Researcher: The target is a lipocalin from Rhipicephalus ticks: MHLRGALLLLKILAMQLYIFRNPASAIYPDIREFMMHPPRTWTYNATLNIPYTCKVDVAINQSGRDIYFNQSGIYKRGIFSGIRVGHTYQSYDLSGRPWNLMFITDYLTGYTRKQIRFAIPGKCAVIKAERFVDTFPPNYELLVKDSALDGPPQECLTWYQKFLNESKIKITSKAVYNKNCFRNFTANGGNSSRSLRP

The starting design is a 78-residue minibinder: MKEILGGVKEANKEEAKEILKENGFDADAVIKKLEESKDGFTAKSKSGKFKAKLFIYYDPDKENEEPNYRIEVAIIKL

This is the structural model for those sequences.
Amino acid sequence: MHLRGALLLLKILAMQLYIFRNPASAIYPDIREFMMHPPRTWTYNATLNIPYTCKVDVAINQSGRDIYFNQSGIYKRGIFSGIRVGHTYQSYDLSGRPWNLMFITDYLTGYTRKQIRFAIPGKCAVIKAERFVDTFPPNYELLVKDSALDGPPQECLTWYQKFLNESKIKITSKAVYNKNCFRNFTANGGNSSRSLRP
Amino acid sequence: MKEILGGVKEANKEEAKEILKENGFDADAVIKKLEESKDGFTAKSKSGKFKAKLFIYYDPDKENEEPNYRIEVAIIKL
């Protein structure tokens, strides 16, 4: 076996053993896998200090390293909705080169580097989001899937709070999701999005 | 709000150095610190009038090359 082939096999084996010993995606989560499966992801809480609610991302497809999703929510008394592309990358500082980075032109923050820091696959994740345009502290996001809307798993809540404390900023975590959000953006029977009415 | 000069640029090492030099930074020192961080670095220009915000990440298309990373760099007027 060629030396490069042996090193690749060892890396694959190490990744398999690492995942087995640690819950899948818990330590080195994959932002592509989290966003795509299941396709709907809600922002449950965040530290971005602007008055938005009901932010939801609905995965459309994946092409190579790019993930396509519809980003929607409520801001300034209106619905925003649009297709976004997340360009995914691997951290340079982490062993195993996890697919934990996404660069995206976010509706609320513009060009933004998102790093998935913790995840329970199919349930919840914690995101560190860093915009490029200013010196504002990172925005932290607690994301959930539909199955966790009644309450995020405690492990995600614990990691969310841990990252907020480590930021050493004055923390204002606020709810982004409320019960009305699900009704507004999850039409059963195949309807598209609904407009909000005053 | 701060203005980003020329937007955010995706660059290789030498392109990032040129962007930094053109905007009044010590490019070699900034890139060295970015490489040592393996994540991100923020610097002030020599004049103090600009800030550079940089992130480094692995380029999977360059697995067997040196350097095997890419850089996102933004220059911000203070």
């Amino acid at each position: 076996m060629h030396l490069r082939g042996a090193l690749l096999l060892l890396k694959i084996l190490a990744m398999q053993l690492y995942i087995f010993r640690n819950p899948a995606s818990a330590i080195y989560p994959d932002i592509r896998e989290f966003m795509m499966h299941p396709p709907r992801t809600w922002t449950y809480n965040a530290t971005l200090n602007i008055p938005y609610t009901c932010k939801v991302d609905v995965a459309i497809n994946q092409s190579g390293r790019d993930i396509y999703f519809n980003q929607s929510g409520i801001y300034k008394r209106g619905i925003f909705s649009g297709i976004r592309v997340g360009h995914t990358y691997q951290s340079y500082d982490l062993s195993g080169r996890p697919w934990n980075l996404m660069f995206i032109t976010d509706y609320l923050t513009g060009y933004t580097r998102k790093q998935i820091r913790f995840a329970i696959p199919g349930k919840c994740a914690v995101i560190k989001a860093e915009r490029f345009v200013d010196t504002f502290p990172p925005n932290y996001e607690l994301l959930v899937k539909d199955s966790a809307l009644d309450g995020p798993p405690q492990e995600c809540l614990t990691w969310y709070q841990k990252f907020l404390n480590e930021s050493k900023i004055k923390i204002t975590s606020k709810a982004v999701y409320n019960k009305n959000c699900f009704r507004n953006f999850t039409a059963n029977g195949g309807n598209s999005s609904r407009s909000l009415r005053p | 709000m701060k203005e980003i000069l020329g937007g955010v640029k995706e660059a290789n090492k030498e392109e990032a150095k040129e962007i930094l030099k053109e905007n009044g930074f010590d490019a070699d020192a900034v890139i060295k610190k970015l490489e040592e961080s393996k994540d991100g670095f923020t610097a002030k220009s020599k004049s103090g009038k600009f800030k550079a915000k940089l992130f480094i990440y692995y380029d999977p298309d360059k697995e067997n090359e040196e350097p095997n990373y890419r850089i996102e760099v933004a220059i911000i007027k203070l």

Where do they meet?

Modeller: On target strands bearing Tyr89, Gln90, Phe103, Tyr111, Arg113 and Glu130, and loops bearing Arg65, Tyr92, Asp93 and Phe132. Every structure and binding change here is a computational prediction, with nothing measured. Each candidate is compared with the template, the best design so far.

Researcher: Binder Phe55, in strand 3, lies against target Arg113, Glu130 and Phe132, while loop residue Asp59 has no stable partner. Do p.Phe55Asp and p.Asp59Glu make the binder stick better?

Modeller: No, predicted binding is far worse, and no reliable pose emerges. Replacing an interface ring with a charge is the likelier cause, though the changes come together.

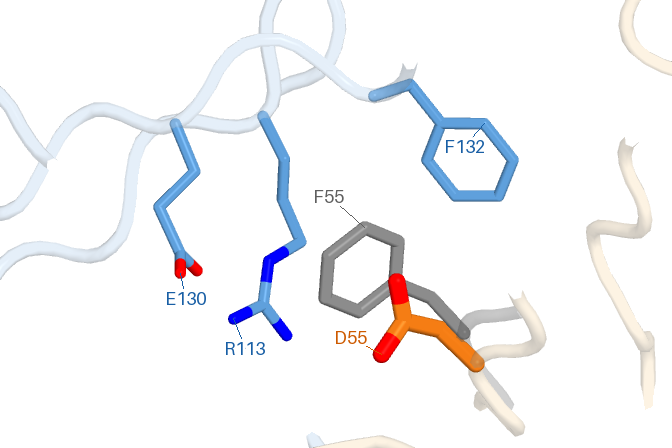
Binder p.Phe55Asp by target Arg113, Glu130 and Phe132, with the old side chain gray, the new orange and the target blue. In every panel, a dashed line is a polar contact in that particular model; the text follows the consensus of the predictions, so the two can differ.

Researcher: Binder loop residue Lys38 touches target Tyr92 and Asp93. Tyr58, in strand 3, pairs backbones with target Gln90 and touches Tyr92 and Arg97. Can p.Lys38Arg with p.Tyr58Arg out-bind the template?

Modeller: It can, in the prediction, and becomes the template. Arg38 keeps the same neighbours but loses a backbone hydrogen bond to Asp93. Arg58 retains the pairing and hydrogen-bonds to target Ser95. That polar reach may help, but neither change is isolated.

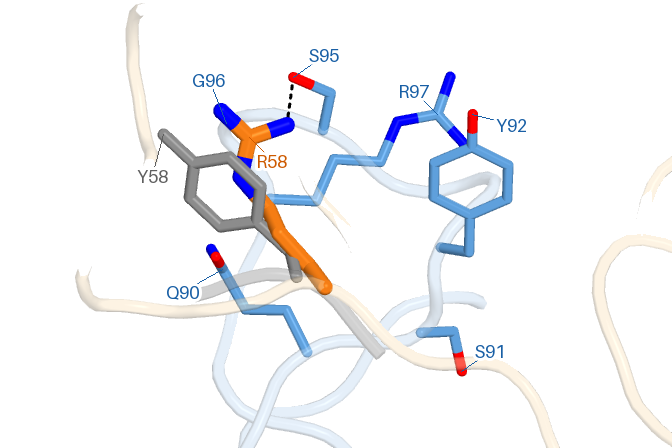
Binder p.Tyr58Arg near target Gln90, Tyr92, Ser95 and Arg97.

Researcher: Binder Phe55 now rests on target Arg113. Would p.Phe55Asp alone compromise the hold?

Modeller: Yes, severely by prediction, again leaving no trustworthy pose. This change suffices for the damage, presumably because a short carboxylate cannot replace the ring's broad surface.

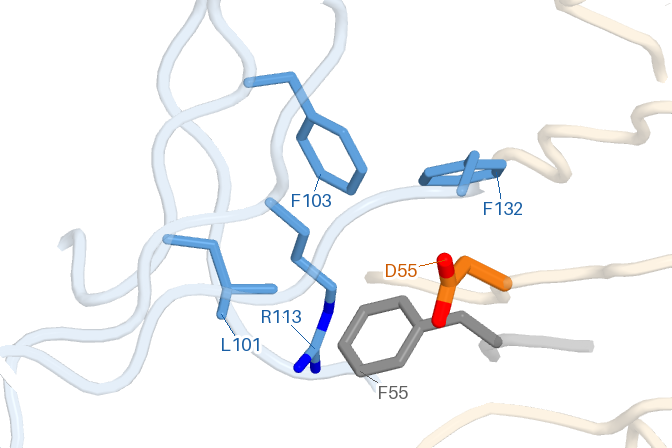
Binder p.Phe55Asp near target Phe103, Arg113 and Phe132.

Researcher: Binder Tyr69, in a loop, leans on target Tyr92. In what direction would p.Tyr69Arg move binding?

Modeller: Sharply downward, the model predicts. Arg69 still touches Tyr92 and hydrogen-bonds to its backbone, while binder Pro60 leaves target Arg65. A ring may suit this spot better, but the contacts hardly explain so large a drop.

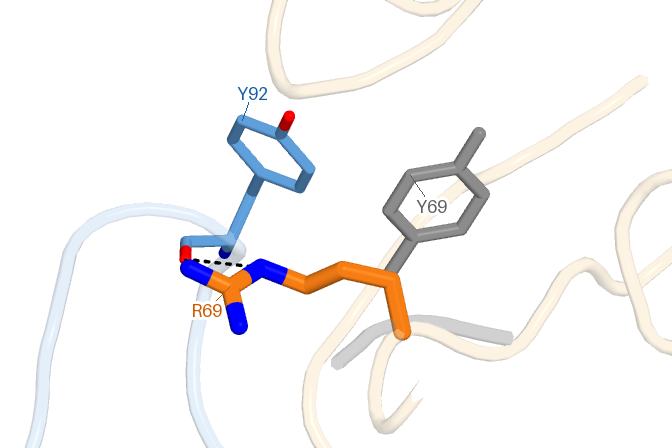
Binder p.Tyr69Arg beside target Tyr92.

Researcher: Neighbouring binder Asn68 only grazes target Tyr92. Does p.Asn68Leu together with p.Tyr69Arg render the binder less effective?

Modeller: Yes, it is predicted to be less effective, though by less than with Arg69 alone. Leu68 finds no lasting partner and Arg69 hydrogen-bonds to Tyr92. Any cushioning by leucine is probably indirect.

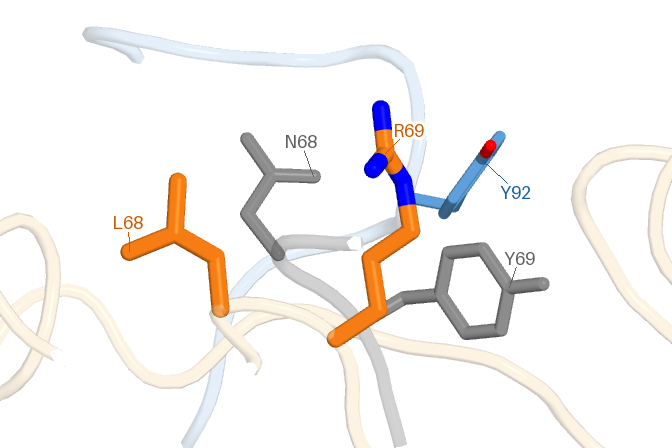
Binder p.Asn68Leu and p.Tyr69Arg beside target Tyr92.

Researcher: At those same positions by target Tyr92, do p.Asn68Tyr and p.Tyr69Phe improve the grip?

Modeller: No, computed binding worsens. Phe69 stays on Tyr92, Tyr68 makes no steady contact, and binder Val8 and Glu72 lose contacts with target rings. Keeping a ring at 69 apparently cannot carry this pair.

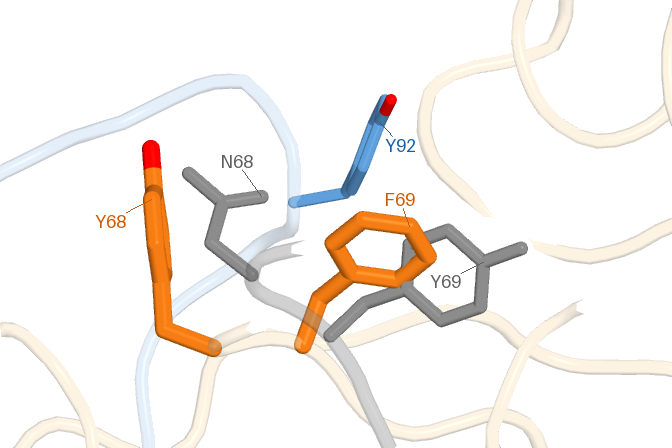
Binder p.Asn68Tyr and p.Tyr69Phe beside target Tyr92.

Researcher: Binder Arg38 touches target Tyr92 and Asp93, and Glu72, in strand 4, sits on target Phe103 and Phe132. Can p.Arg38Lys with p.Glu72Met beat the template?

Modeller: Yes, it is predicted to, and both changes carry forward. The pose shifts: Lys38 touches Asp93, and Met72 meets target Phe132 and Val133. Methionine plausibly suits this oily patch better than a charge, although the credit cannot be divided.

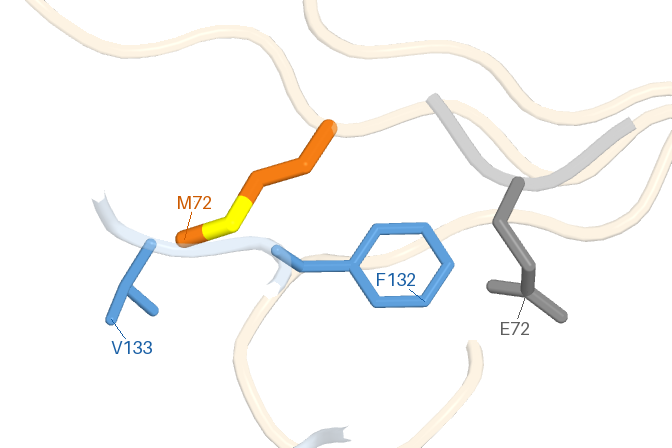
Binder p.Glu72Met by target Phe132 and Val133, with the old binder laid onto the new pose.

Researcher: Binder Phe55 now spans target Phe103, Arg113, Glu130 and Phe132. Arg70, in strand 4, touches target Tyr89, Phe103 and Phe132 and hydrogen-bonds to Tyr111. Would p.Phe55Leu with p.Arg70Gly loosen the hold?

Modeller: Yes, the expected loss is large. Leu55 reaches only Arg113 and Phe132, and Gly70 has no steady contact. Both remove packing surface, and glycine may also destabilise the strand.

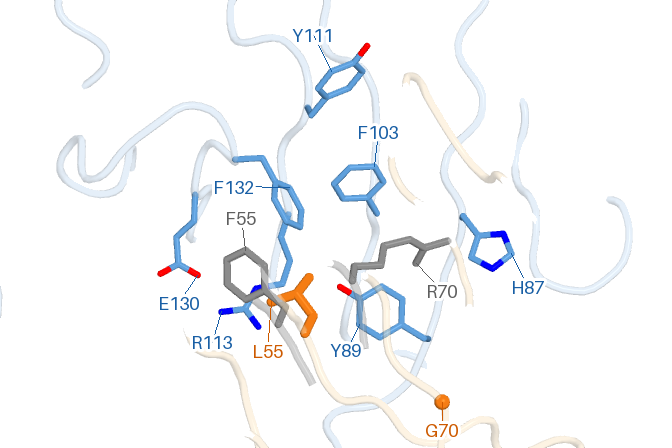
Binder p.Phe55Leu and p.Arg70Gly near target Tyr89, Phe103, Tyr111, Arg113 and Phe132.

Researcher: Binder Tyr57, in strand 3, nestles against target Tyr89 and Phe103. Which way would p.Tyr57Phe move binding?

Modeller: Upward, by prediction, making this the template. Phe57 keeps both partners, and binder Glu10 gains a hydrogen bond to Tyr89. Removing the hydroxyl probably spares the cost of burying a polar group among rings.

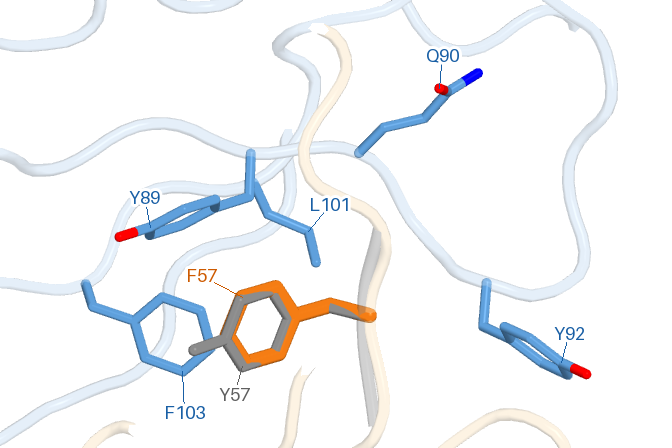
Binder p.Tyr57Phe by target Tyr89, Leu101 and Phe103.

Researcher: Binder Phe55 retains its partners, and loop residue Asp61 forms a salt bridge with target Arg65 and touches Trp99. Do p.Phe55Asp and p.Asp61Ser make the binder less effective?

Modeller: Yes, far less in the model. Asp55 forms a salt bridge with target Arg113 but loses Phe103 and Glu130, while Ser61 gives up Arg65. The new bridge seemingly cannot repay those losses.

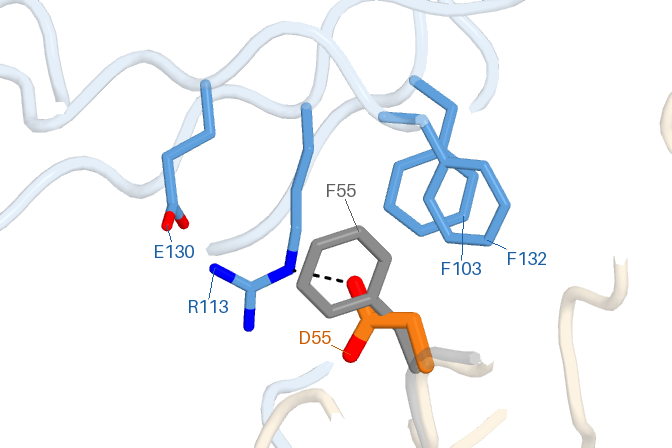
Binder p.Phe55Asp near target Phe103, Arg113, Glu130 and Phe132.

Researcher: Binder Glu35, in helix 2, just brushes target Tyr92. Does p.Glu35Phe help it stick?

Modeller: No, predicted binding is worse. Phe35 settles on Tyr92, but binder Asp59 loses target Arg65 and Tyr89. The added contact may come at the price of seating that loop less well.

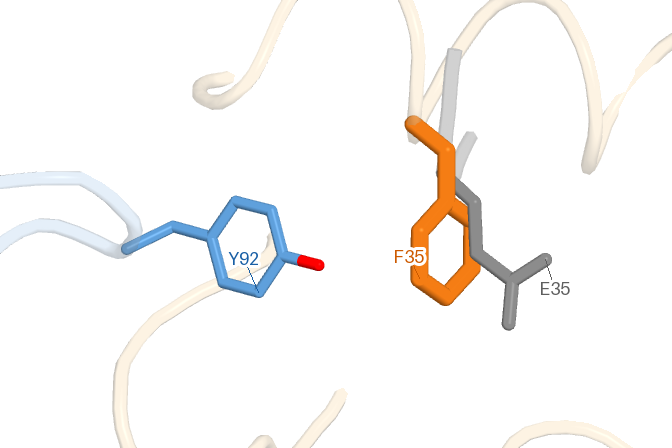
Binder p.Glu35Phe beside target Tyr92.

Researcher: In the template, binder Asp59 bridges to target Arg65 and touches Tyr89, while Pro60 fits against target Tyr89, Gln90, Pro98 and Trp99. Can p.Asp59Ile with p.Pro60Glu bind more tightly?

Modeller: No, it is predicted to fall far short. Ile59 keeps Tyr89 without the salt bridge, and Glu60 merely skims Gln90 and Trp99. Lost charge pairing and lost proline packing could both contribute.

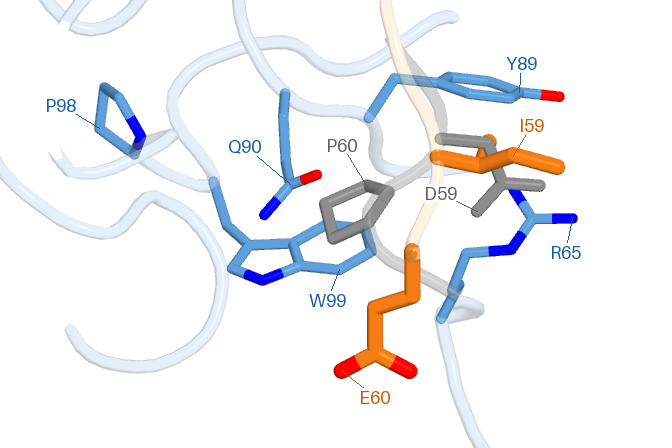
Binder p.Asp59Ile and p.Pro60Glu near target Arg65, Tyr89, Gln90 and Trp99.

Researcher: Binder Met72 now lies across target Phe103, Tyr111 and Phe132. Would p.Met72Ser compromise the hold?

Modeller: Yes, the modelled hold weakens greatly. Ser72 retains only Phe132, suggesting that this aromatic patch needs a longer nonpolar side chain.

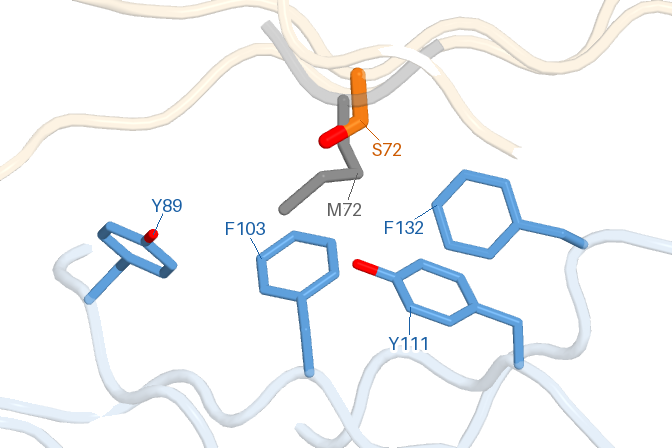
Binder p.Met72Ser near target Phe103, Tyr111 and Phe132.

Researcher: Binder Phe57 contacts target Tyr89 and Phe103, and Arg58 hydrogen-bonds to the backbones of target Gln90 and Tyr92. Where would p.Phe57Ile with p.Arg58Ser take binding?

Modeller: Downward, as computed. Ile57 keeps both partners, and Ser58 still pairs with Gln90 but trades Tyr92 for a hydrogen bond to the target's Ser91 backbone. Binder Asp59 loses its salt bridge. The smaller side chains may fit less snugly.

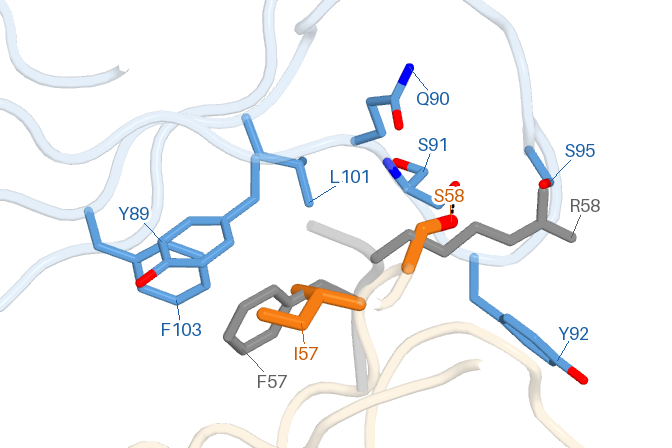
Binder p.Phe57Ile and p.Arg58Ser near target Tyr89, Gln90, Ser91, Tyr92 and Phe103.

Researcher: Along binder strand 4, Met72 covers its aromatic patch and Ile76 lightly touches target Phe132 and Val133. Do p.Met72Pro and p.Ile76Thr reduce effectiveness?

Modeller: Yes, steeply in the prediction. Pro72 keeps only Phe132, and Thr76 has no stable contact. Proline likely loses reach as serine does and may distort the strand, though Thr76 could contribute.

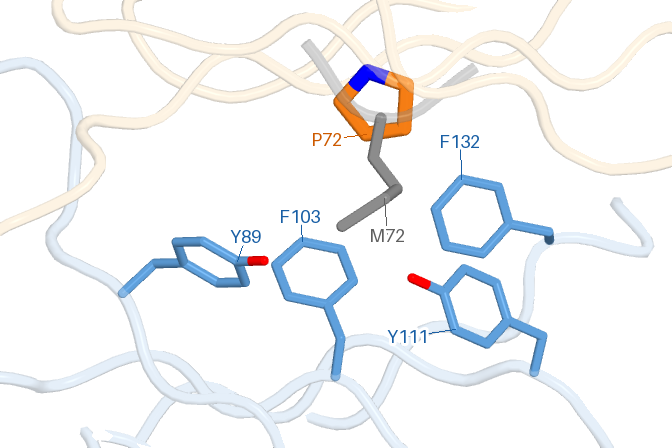
Binder p.Met72Pro near target Phe103, Tyr111 and Phe132.

Researcher: Binder Ile56, in strand 3, rests on target Tyr92, and Pro60 sits among target Tyr89, Gln90, Pro98 and Trp99. Do p.Ile56Ala and p.Pro60Asp improve binding?

Modeller: No, it is expected to be much worse. Ala56 still touches Tyr92, but Asp60 exchanges proline's packing for a hydrogen bond to Gln90. That looks a poor trade, though the smaller alanine may also matter.

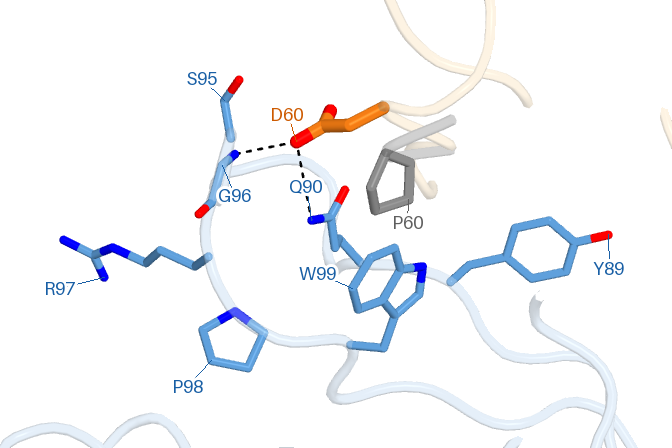
Binder p.Pro60Asp near target Tyr89, Gln90, Pro98 and Trp99.

Researcher: With binder Phe57 on target Tyr89 and Phe103, and Pro60 in that same niche, can p.Phe57Thr with p.Pro60Leu out-bind the template?

Modeller: No, it trails far behind in the prediction. Thr57 keeps its partners and adds target Leu101, while Leu60 holds only Gln90 and Trp99. Ring surface and proline's rigid shape may count for more than simply touching neighbours.

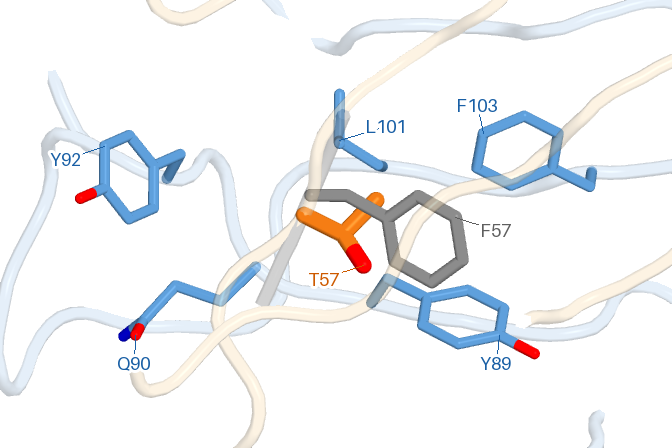
Binder p.Phe57Thr near target Tyr89, Leu101 and Phe103.

Researcher: Binder Phe55 spans target Phe103, Arg113, Glu130 and Phe132. Would p.Phe55Glu weaken the hold?

Modeller: Yes, heavily by prediction. Glu55 bridges to Arg113 but loses Phe103 and approaches the like-charged Glu130. As with aspartate, charge appears a poor substitute for the ring.

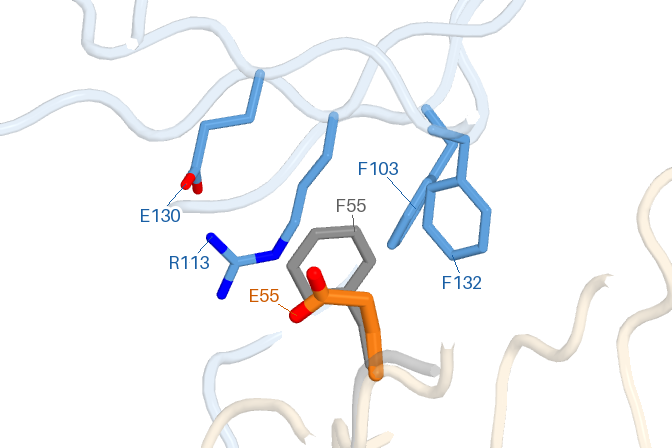
Binder p.Phe55Glu near target Phe103, Arg113, Glu130 and Phe132.

Researcher: Which design is best overall?

Modeller: The one carrying p.Tyr57Phe, p.Tyr58Arg and p.Glu72Met, predicted to bind far better than the start, with a confidently modelled interface: MKEILGGVKEANKEEAKEILKENGFDADAVIKKLEESKDGFTAKSKSGKFKAKLFIFRDPDKENEEPNYRIMVAIIKL

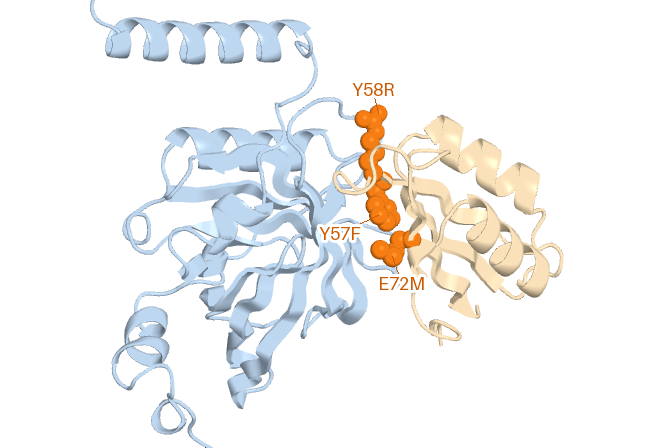
The final complex, target pale blue and binder pale orange, with side chains that differ from the start as orange spheres.

Researcher: What does this target want from a binder?

Modeller: The predictions favor nonpolar cover for the target's Tyr89, Phe103, Tyr111 and Phe132, supplied by binder Phe55, Phe57 and Met72. They favor backbone pairing from binder Arg58 to target Gln90, and binder Tyr69 against target Tyr92. From paired changes, they more tentatively favor keeping binder Arg70, and Pro60 by target Trp99, flanked by Asp59 and Asp61 facing target Arg65. They disfavor acids at binder position 55, short side chains at 72, arginine at 69 and phenylalanine at 35. Here, a new salt bridge or hydrogen bond is not expected to make up for lost packing.